The target is the addiction module toxin RelE from Burkholderiales.

Target sequence: MAALKVVKTDQFLADLEDVVMFIAQDNVLAAIDMEQHVHSQVDSLVDPNFPRRIGRVPGTLELVVHPNYVVVLQQTNTTVTAFNVLHVARQYP

Starting nanobody (numbered sequentially along the chain): EVQLVESGGGVVQPGGSLRLSCAASGFLIRDTYMYWYRQAAGIERELIAAISRFGRTRYVDSVKGRFTISRDNSENTMYLQMNSLRAEDTGLYYCARVEPAGTSTGYPGPPYLSWGQGTLVTVSS

Folding the sequences together gives this model.
């Protein structure tokens, strides 16, 4: 199977910064660890077999990066795009 | 070599203003999160303000509306504008960033906070 191209939108990056800044209020090092973790998980989407689930918004997929956070994705035959980072309890439609 | 140098502290009356500076070298401040911490006597350092790579800012409640974090990417310098100062704002003020693993010493290790020497702010009547 061919590897997917992984694309991270400006909104995904901004959402992730908001998450990092929120966690940093309590623990800056944990916040940076979370940022690195999310990027690593999204980078793993290059492998079509890396788990991703059907998203709650029609036409999307989700990558669970933390019990409280998901990354919203859109995927074509060649590309997976990370659009948002959402808090599961606050930001689900 | 990564260095952070705080300046601009001094003695000021309650209600007064100060602007602190954090001159950075060895990295570009536009590429990292930057933080201001303060430490009052007998208390652990506390985070008071942060600025992200995209320039987004956050503050703890005790300083919100009185302090403004900013930066000048061309001068590689971060600032903290402190208005309406109170006696409880007295302390050492540090700028900080998270060091990526291996950058400050040349050896692998987990990320850690690096700090300047601090600049003293005294608010007294």
């Amino acid at each position: 199977m061919a590897a997917l191209k992984v694309v991270k939108t400006d909104q995904f990056l901004a959402d992730l910064e908001d998450v990092v800044m929120f966690i940093a209020q309590d623990n800056v090092l944990a916040a940076i660890d979370m940022e690195q973790h999310v990027h690593s998980q999204v980078d793993s989407l290059v492998d079509p077999n890396f788990p991703r689930r059907i998203g709650r918004v029609p036409g999307t997929l989700e990558l669970v990066v933390h019990p409280n956070y998901v990354v919203v994705l859109q995927q074509t035959n060649t590309t997976v795009t990370a659009f948002n980072v959402l808090h599961v309890a606050r930001q689900y439609p | 070599e990564v260095q952070l140098v705080e300046s601009g502290g001094g003695v000021v009356q309650p209600g007064g203003s100060l602007r602190l500076s954090c001159a950075a070298s060895g990295f570009l401040i536009r590429d990292t999160y930057m933080y201001w911490y303060r430490q009052a006597a007998g208390i652990e350092r506390e985070l008071i303000a942060a600025i992200s790579r995209f320039g987004r800012t956050r503050y703890v409640d005790s300083v919100k509306g009185r302090f403004t974090i900013s930066r000048d990417n061309s001068e590689n310098t971060m600032y903290l504008q402190m208005n309406s100062l109170r006696a409880e704002d007295t302390g050492l003020y540090y700028c900080a960033r998270v060091e990526p693993a291996g950058t400050s010493t040349g050896y692998p290790g987990p990320p850690y906070l690096s700090w300047g020497q601090g600049t003293l702010v005294t608010v007294s009547s």

All structures and binding effects described here are computed predictions, not experimental measurements.

## Trial 1: R56Y

Binder Arg56, in CDR2, forms a salt bridge with target Asp18. Replacing it with tyrosine gives a large predicted loss relative to the starting design, which remains the baseline. The variant cannot be placed reliably on RelE, plausibly because a neutral ring cannot replace the charge pair.

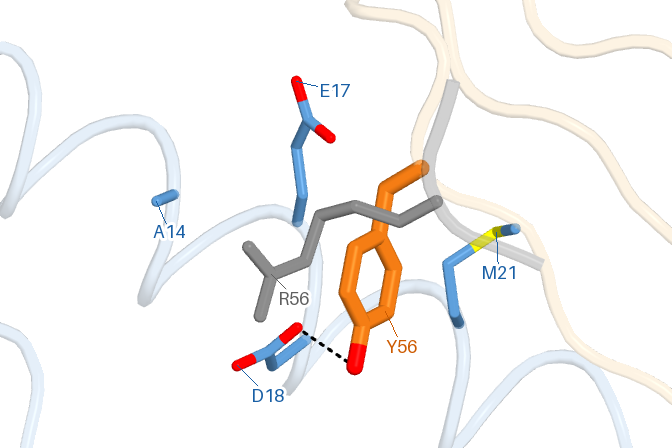
R56Y, with the old side chain in gray, the new one in orange, and target Ala14, Glu17, Asp18 and Met21 in blue. Dashes in these pictures mark polar contacts in a single prediction; the text goes by what most predictions agree on, which may be fewer bonds.

## Trial 2: R53P

R53P replaces a CDR2 arginine that forms salt bridges with target Glu17 and Glu35 and a backbone hydrogen bond to Glu17. Predicted affinity increases, and the variant becomes the baseline. Pro53 rests against Glu17, while binder Arg56 gains contact with target Ala14 and binder Arg58 hydrogen-bonds to target Gln25. Proline may restrain the loop in a shape that seats its neighbors better, outweighing the lost polar contacts.

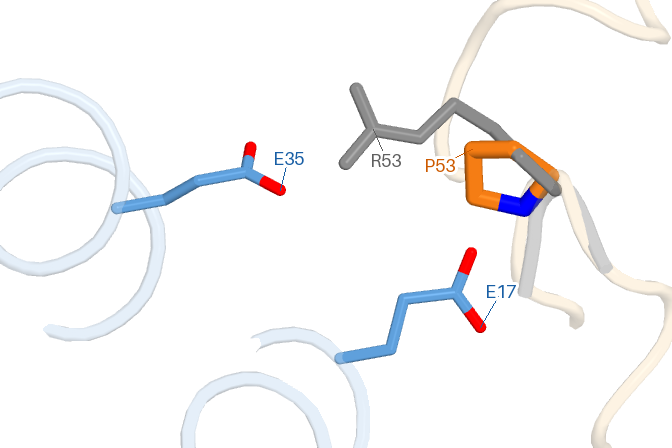
R53P beside target Glu17 and Glu35.

## Trial 3: Y33R

Binder Tyr33, in CDR1, lies against target Glu17, Val20, Met21, Ile32 and Glu35, and hydrogen-bonds to Glu35. Arginine here is predicted to weaken binding greatly. No dependable bound arrangement emerges. Despite the two nearby acids, the nonpolar part of this patch probably suits a ring better than a flexible, charged chain.

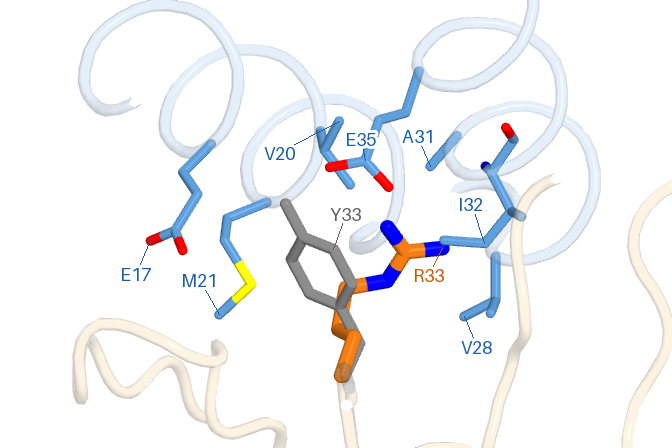
Y33R overlaid on the baseline pose, among target Glu17, Val20, Met21, Ile32 and Glu35.

## Trial 4: R56T

In the current baseline, binder Arg56 pairs with both target Glu17 and Asp18 and hydrogen-bonds to the backbone of Ala14. With threonine in its place, predicted binding is much weaker, and the binder's position is uncertain. Small threonine and bulky tyrosine both fare poorly, which suggests that this acidic patch calls for arginine's charge and reach.

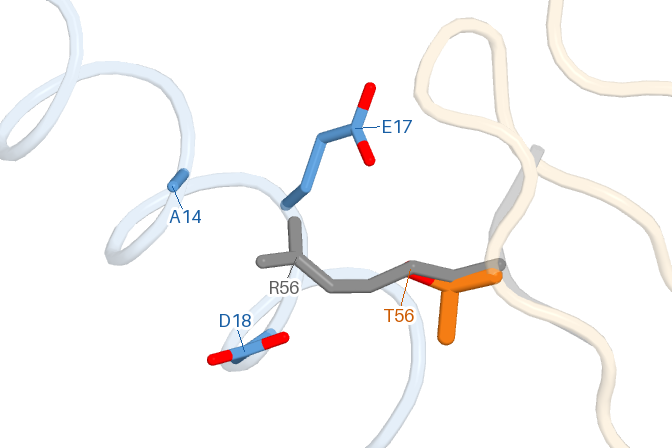
R56T overlaid on the baseline pose, near target Ala14, Glu17 and Asp18.

## Trial 5: V98I

V98I adds one carbon to a CDR3 side chain that touches target Ile32. Predicted affinity decreases sharply. The complex is too uncertain to assign new contacts, but the space beside Ile32 may be too tight for even this conservative enlargement.

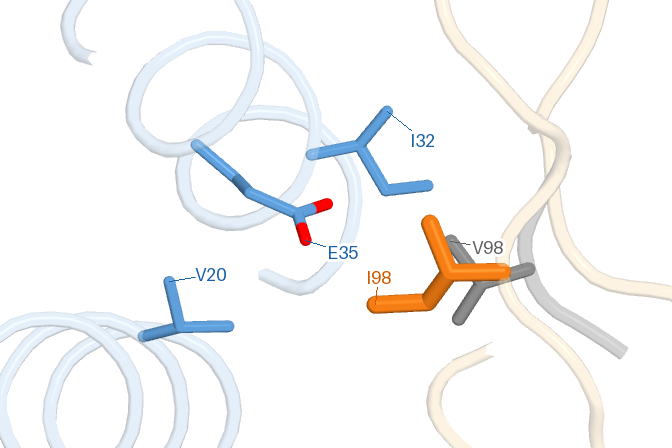
V98I with target Val20, Ile32 and Glu35.

## Trial 6: F54Y

Binder Phe54, in CDR2, covers target Leu13, Ala14 and Glu17, with a backbone hydrogen bond to Glu17. Changing it to tyrosine produces a predicted loss. Tyr54 keeps the Leu13 and Glu17 interactions, but both it and binder Arg56 lose contact with Ala14. Accommodating the added hydroxyl may shift the loop away from that part of the helix.

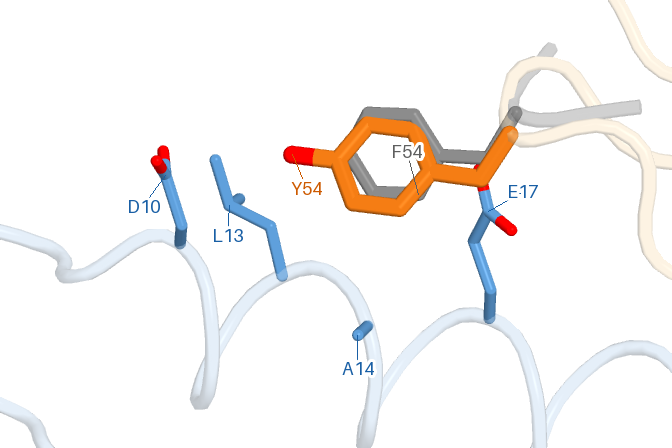
F54Y next to target Asp10, Leu13, Ala14 and Glu17.

## Trial 7: S52L/P53N

Two CDR2 neighbors change together. Binder Ser52 hydrogen-bonds to target Glu17 and touches Met21, while binder Pro53 leans on Glu17. The pair is predicted to weaken binding substantially, and yields no well-defined complex. Leucine lacks serine's hydroxyl and asparagine lacks proline's rigidity, so either or both could be responsible.

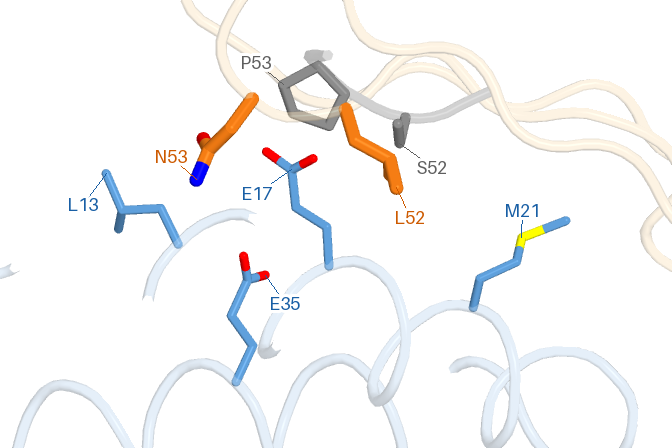
S52L/P53N with target Leu13, Glu17, Met21 and Glu35.

## Trial 8: L113V

L113V shortens a CDR3 side chain that sits against target Leu29. Predicted binding is weaker, and the variant has no reliable placement. Valine is still hydrophobic, but it may not reach far enough to maintain this contact.

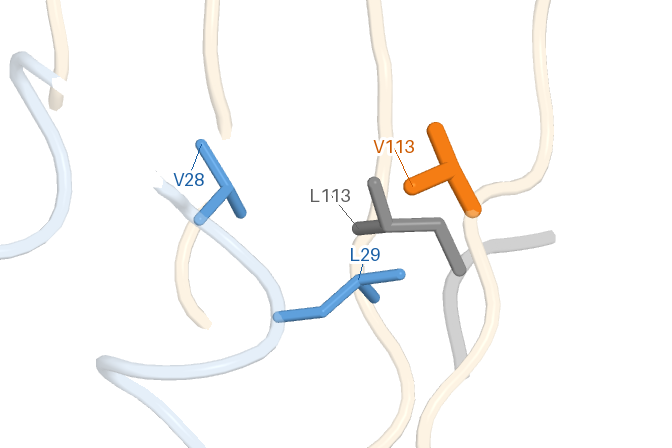
L113V near target Val28 and Leu29.

## Trial 9: Y33L/Y112F

This trial removes the ring of binder Tyr33 from the patch around target Val20, Met21 and Ile32. It also takes the hydroxyl off CDR3 Tyr112, which only grazes target Leu29. The result is a large predicted loss, with the binding geometry unresolved. Tyr33's broader contacts make Y33L the likelier cause, although neither change is tested alone.

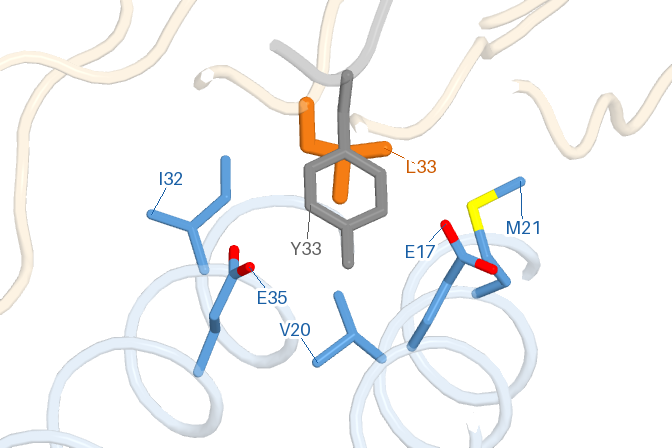
Y33L among target Glu17, Val20, Met21, Ile32 and Glu35.

## Trial 10: P111L

Binder Pro111, in CDR3, contacts target Ile32 and Asp33. With leucine at this position, predicted affinity increases greatly, and P111L joins R53P in the baseline. Leu111 touches the same residues, so its partners alone do not explain the gain. It may cover Ile32 more fully, or removing proline may let the loop settle more comfortably.

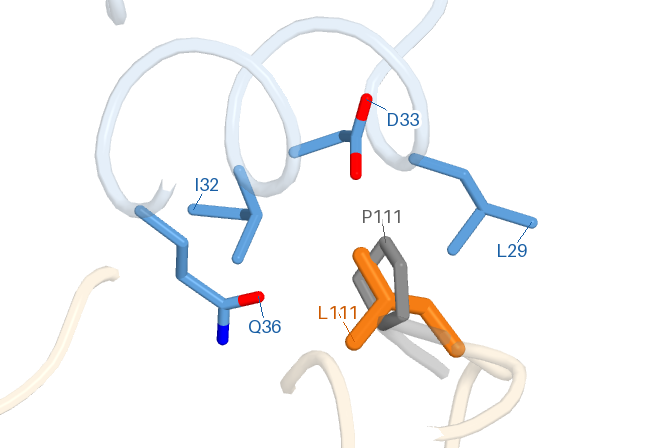
P111L with target Leu29, Ile32, Asp33 and Gln36.

## Trial 11: Y33W

Y33W enlarges the CDR1 ring that spans target Glu17, Val20, Met21, Ile32 and Glu35. Predicted affinity decreases. Trp33 retains these partners and a hydrogen bond to Glu35, and binder Arg56 gains a salt bridge to Glu17 that the current baseline lacks. However, binder Ser52, Phe54 and Arg58 lose contact with target Met21, Ala14 and Phe22, respectively. The larger ring may fit only by displacing CDR2.

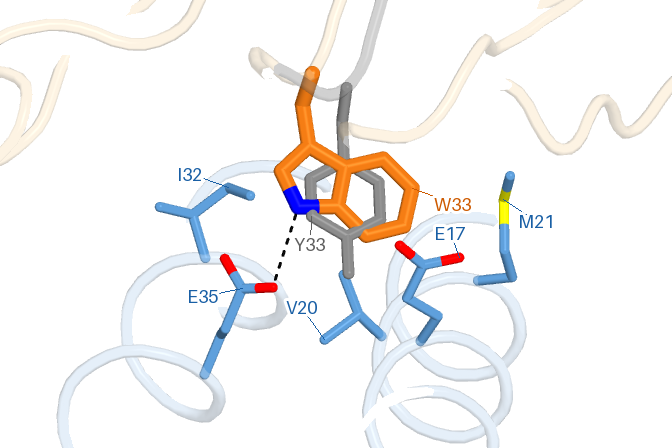
Y33W among target Glu17, Val20, Met21, Ile32 and Glu35.

## Trial 12: Y107E

Binder Tyr107, in CDR3, has no persistent contact with RelE. Substituting glutamate leaves predicted binding essentially unchanged, and the change is not kept. Glu107 also finds no lasting partner, which probably explains why such different chemistry is tolerated.

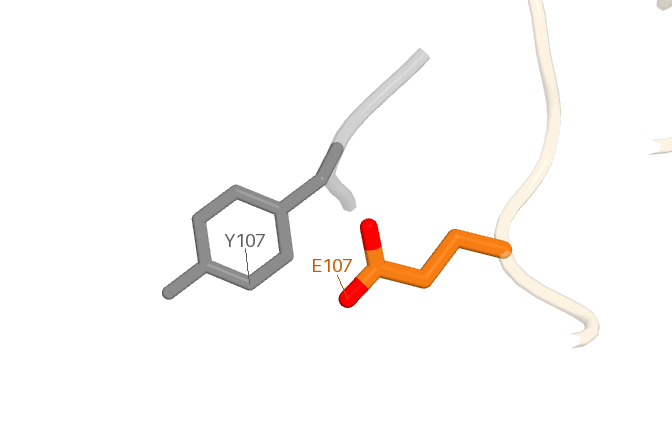
Y107E, with the baseline binder overlaid on the variant's pose and no target residue close enough to draw.

## Trial 13: P100R

P100R puts arginine at a CDR3 position where proline only brushes target Gln36. Predicted affinity stays about level, so the baseline keeps proline. Arg100 forms a salt bridge with target Asp33 and a hydrogen bond to Gln36. The cost of ordering a flexible side chain and stripping away its water may cancel their benefit.

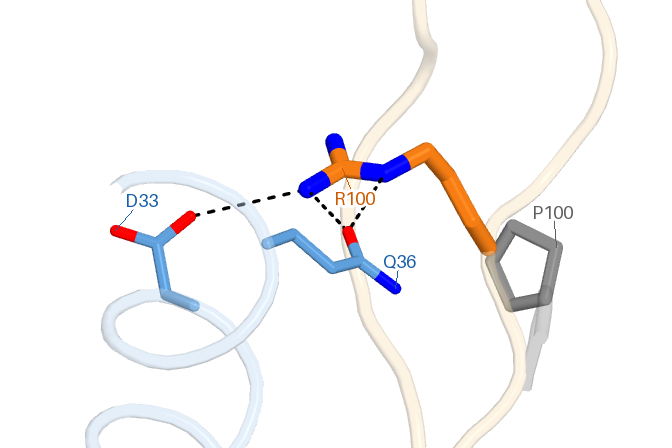
P100R beside target Asp33 and Gln36.

## Trial 14: Y33R/F54N

Polar side chains replace two binder rings: Tyr33, over target Val20, Met21 and Ile32, and Phe54, over target Leu13, Ala14 and Glu17. Predicted binding is far weaker, and no trustworthy pose results. Y33R alone caused a large loss on an earlier baseline and could account for this one, leaving the effect of F54N unknown.

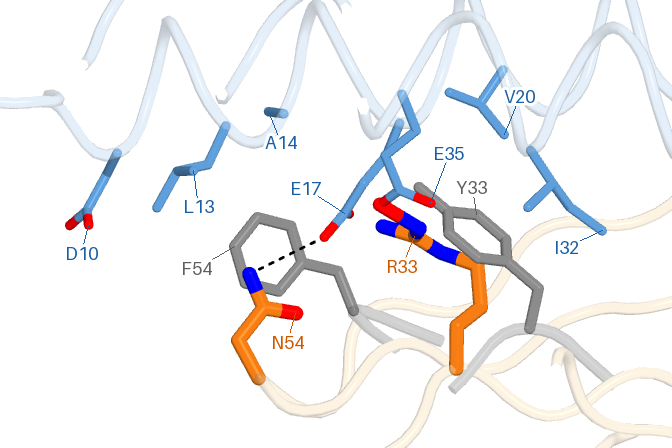
Y33R/F54N with target Leu13, Ala14, Glu17, Val20, Ile32 and Glu35.

## Trial 15: F54R

Arginine replaces binder Phe54, which lies along target Leu13, Ala14 and Glu17. There is no clear predicted gain or loss, and phenylalanine stays. Arg54 gives up Leu13 but keeps the Ala14 and Glu17 contacts, including the backbone hydrogen bond. A ring thus appears dispensable here. Staying close to Ala14, which tyrosine does not do, may matter more.

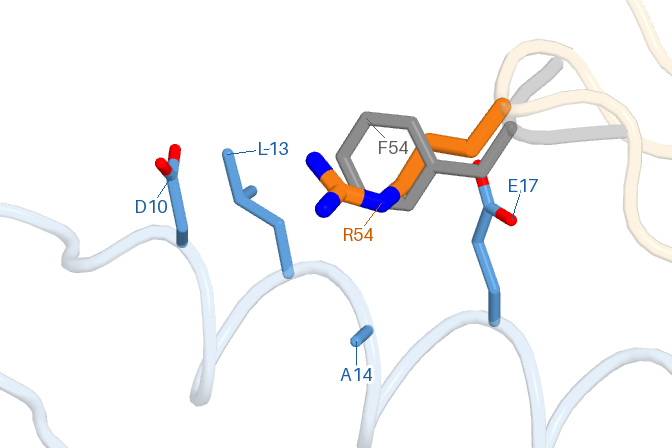
F54R next to target Asp10, Leu13, Ala14 and Glu17.

## Trial 16: R58N/P100R

This trial changes CDR2 Arg58, which rests on target Met21 and Phe22, together with CDR3 Pro100, at the edge of target Gln36. The combination is predicted to strengthen binding, and both changes are carried forward.

Asn58 no longer reaches Phe22, but it stays against Met21 and hydrogen-bonds to its backbone. Arg100 hydrogen-bonds to Gln36, this time without the Asp33 salt bridge. Elsewhere, binder Arg56 gains a salt bridge to target Glu17, and binder Tyr33 loses its hydrogen bond to target Glu35. Because P100R alone is neutral on the same baseline, the gain likely depends on R58N, by itself or together with Arg100. Its short amide may anchor CDR2 more closely to the helix.

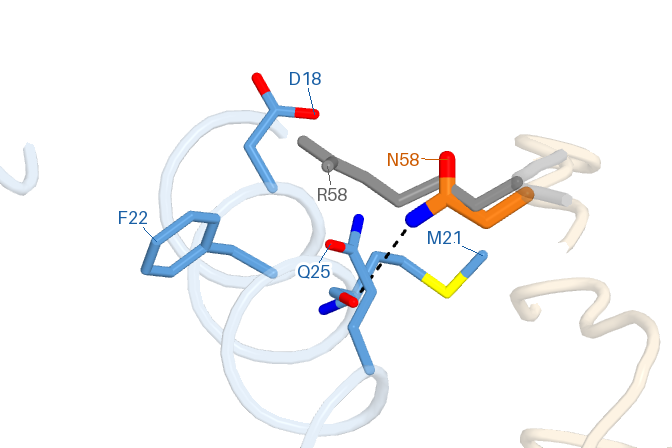
R58N with target Asp18, Met21, Phe22 and Gln25.

## Final design

The best design overall is R53P/R58N/P100R/P111L, with much stronger predicted binding than the starting nanobody.

Final sequence: EVQLVESGGGVVQPGGSLRLSCAASGFLIRDTYMYWYRQAAGIERELIAAISPFGRTNYVDSVKGRFTISRDNSENTMYLQMNSLRAEDTGLYYCARVERAGTSTGYPGPLYLSWGQGTLVTVSS

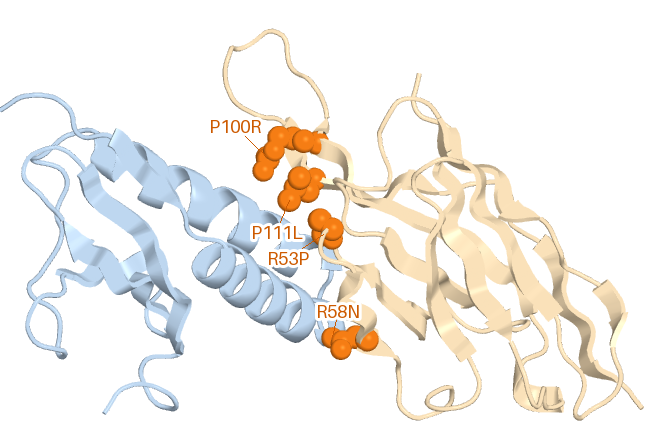
The final complex, with RelE in pale blue, the binder in pale orange, and side chains that differ from the start as orange spheres.

## What RelE favors in a binder

The predictions favor a binder that covers the nonpolar helical surface formed by target Val20, Met21, Val28, Leu29 and Ile32. Binder Tyr33 is central, supported by Ala50 on Met21 and by Tyr35 and framework Leu47 on Val28, although these supporting positions are not varied. In CDR3, the preference is for hydrophobic side chains of the fitting size: valine at 98 and leucine at 111 and 113.

At the acidic patch of target Glu17 and Asp18, the predictions favor a long, positive arginine at binder position 56, in a loop that keeps the hydrogen bonds from Ser52 and the backbone of residue 54. Proline is preferred to arginine at 53, and 54 accepts phenylalanine or arginine. Asparagine at 58 is favored in combination with Arg100.

The changes to avoid, by these predictions, are removing the charge at 56, replacing Tyr33 with arginine, tryptophan or probably leucine, enlarging Val98, shortening Leu113, placing tyrosine at 54, and the pair S52L/P53N. Adding a peripheral charge at 100 or 107 brings no predicted gain by itself.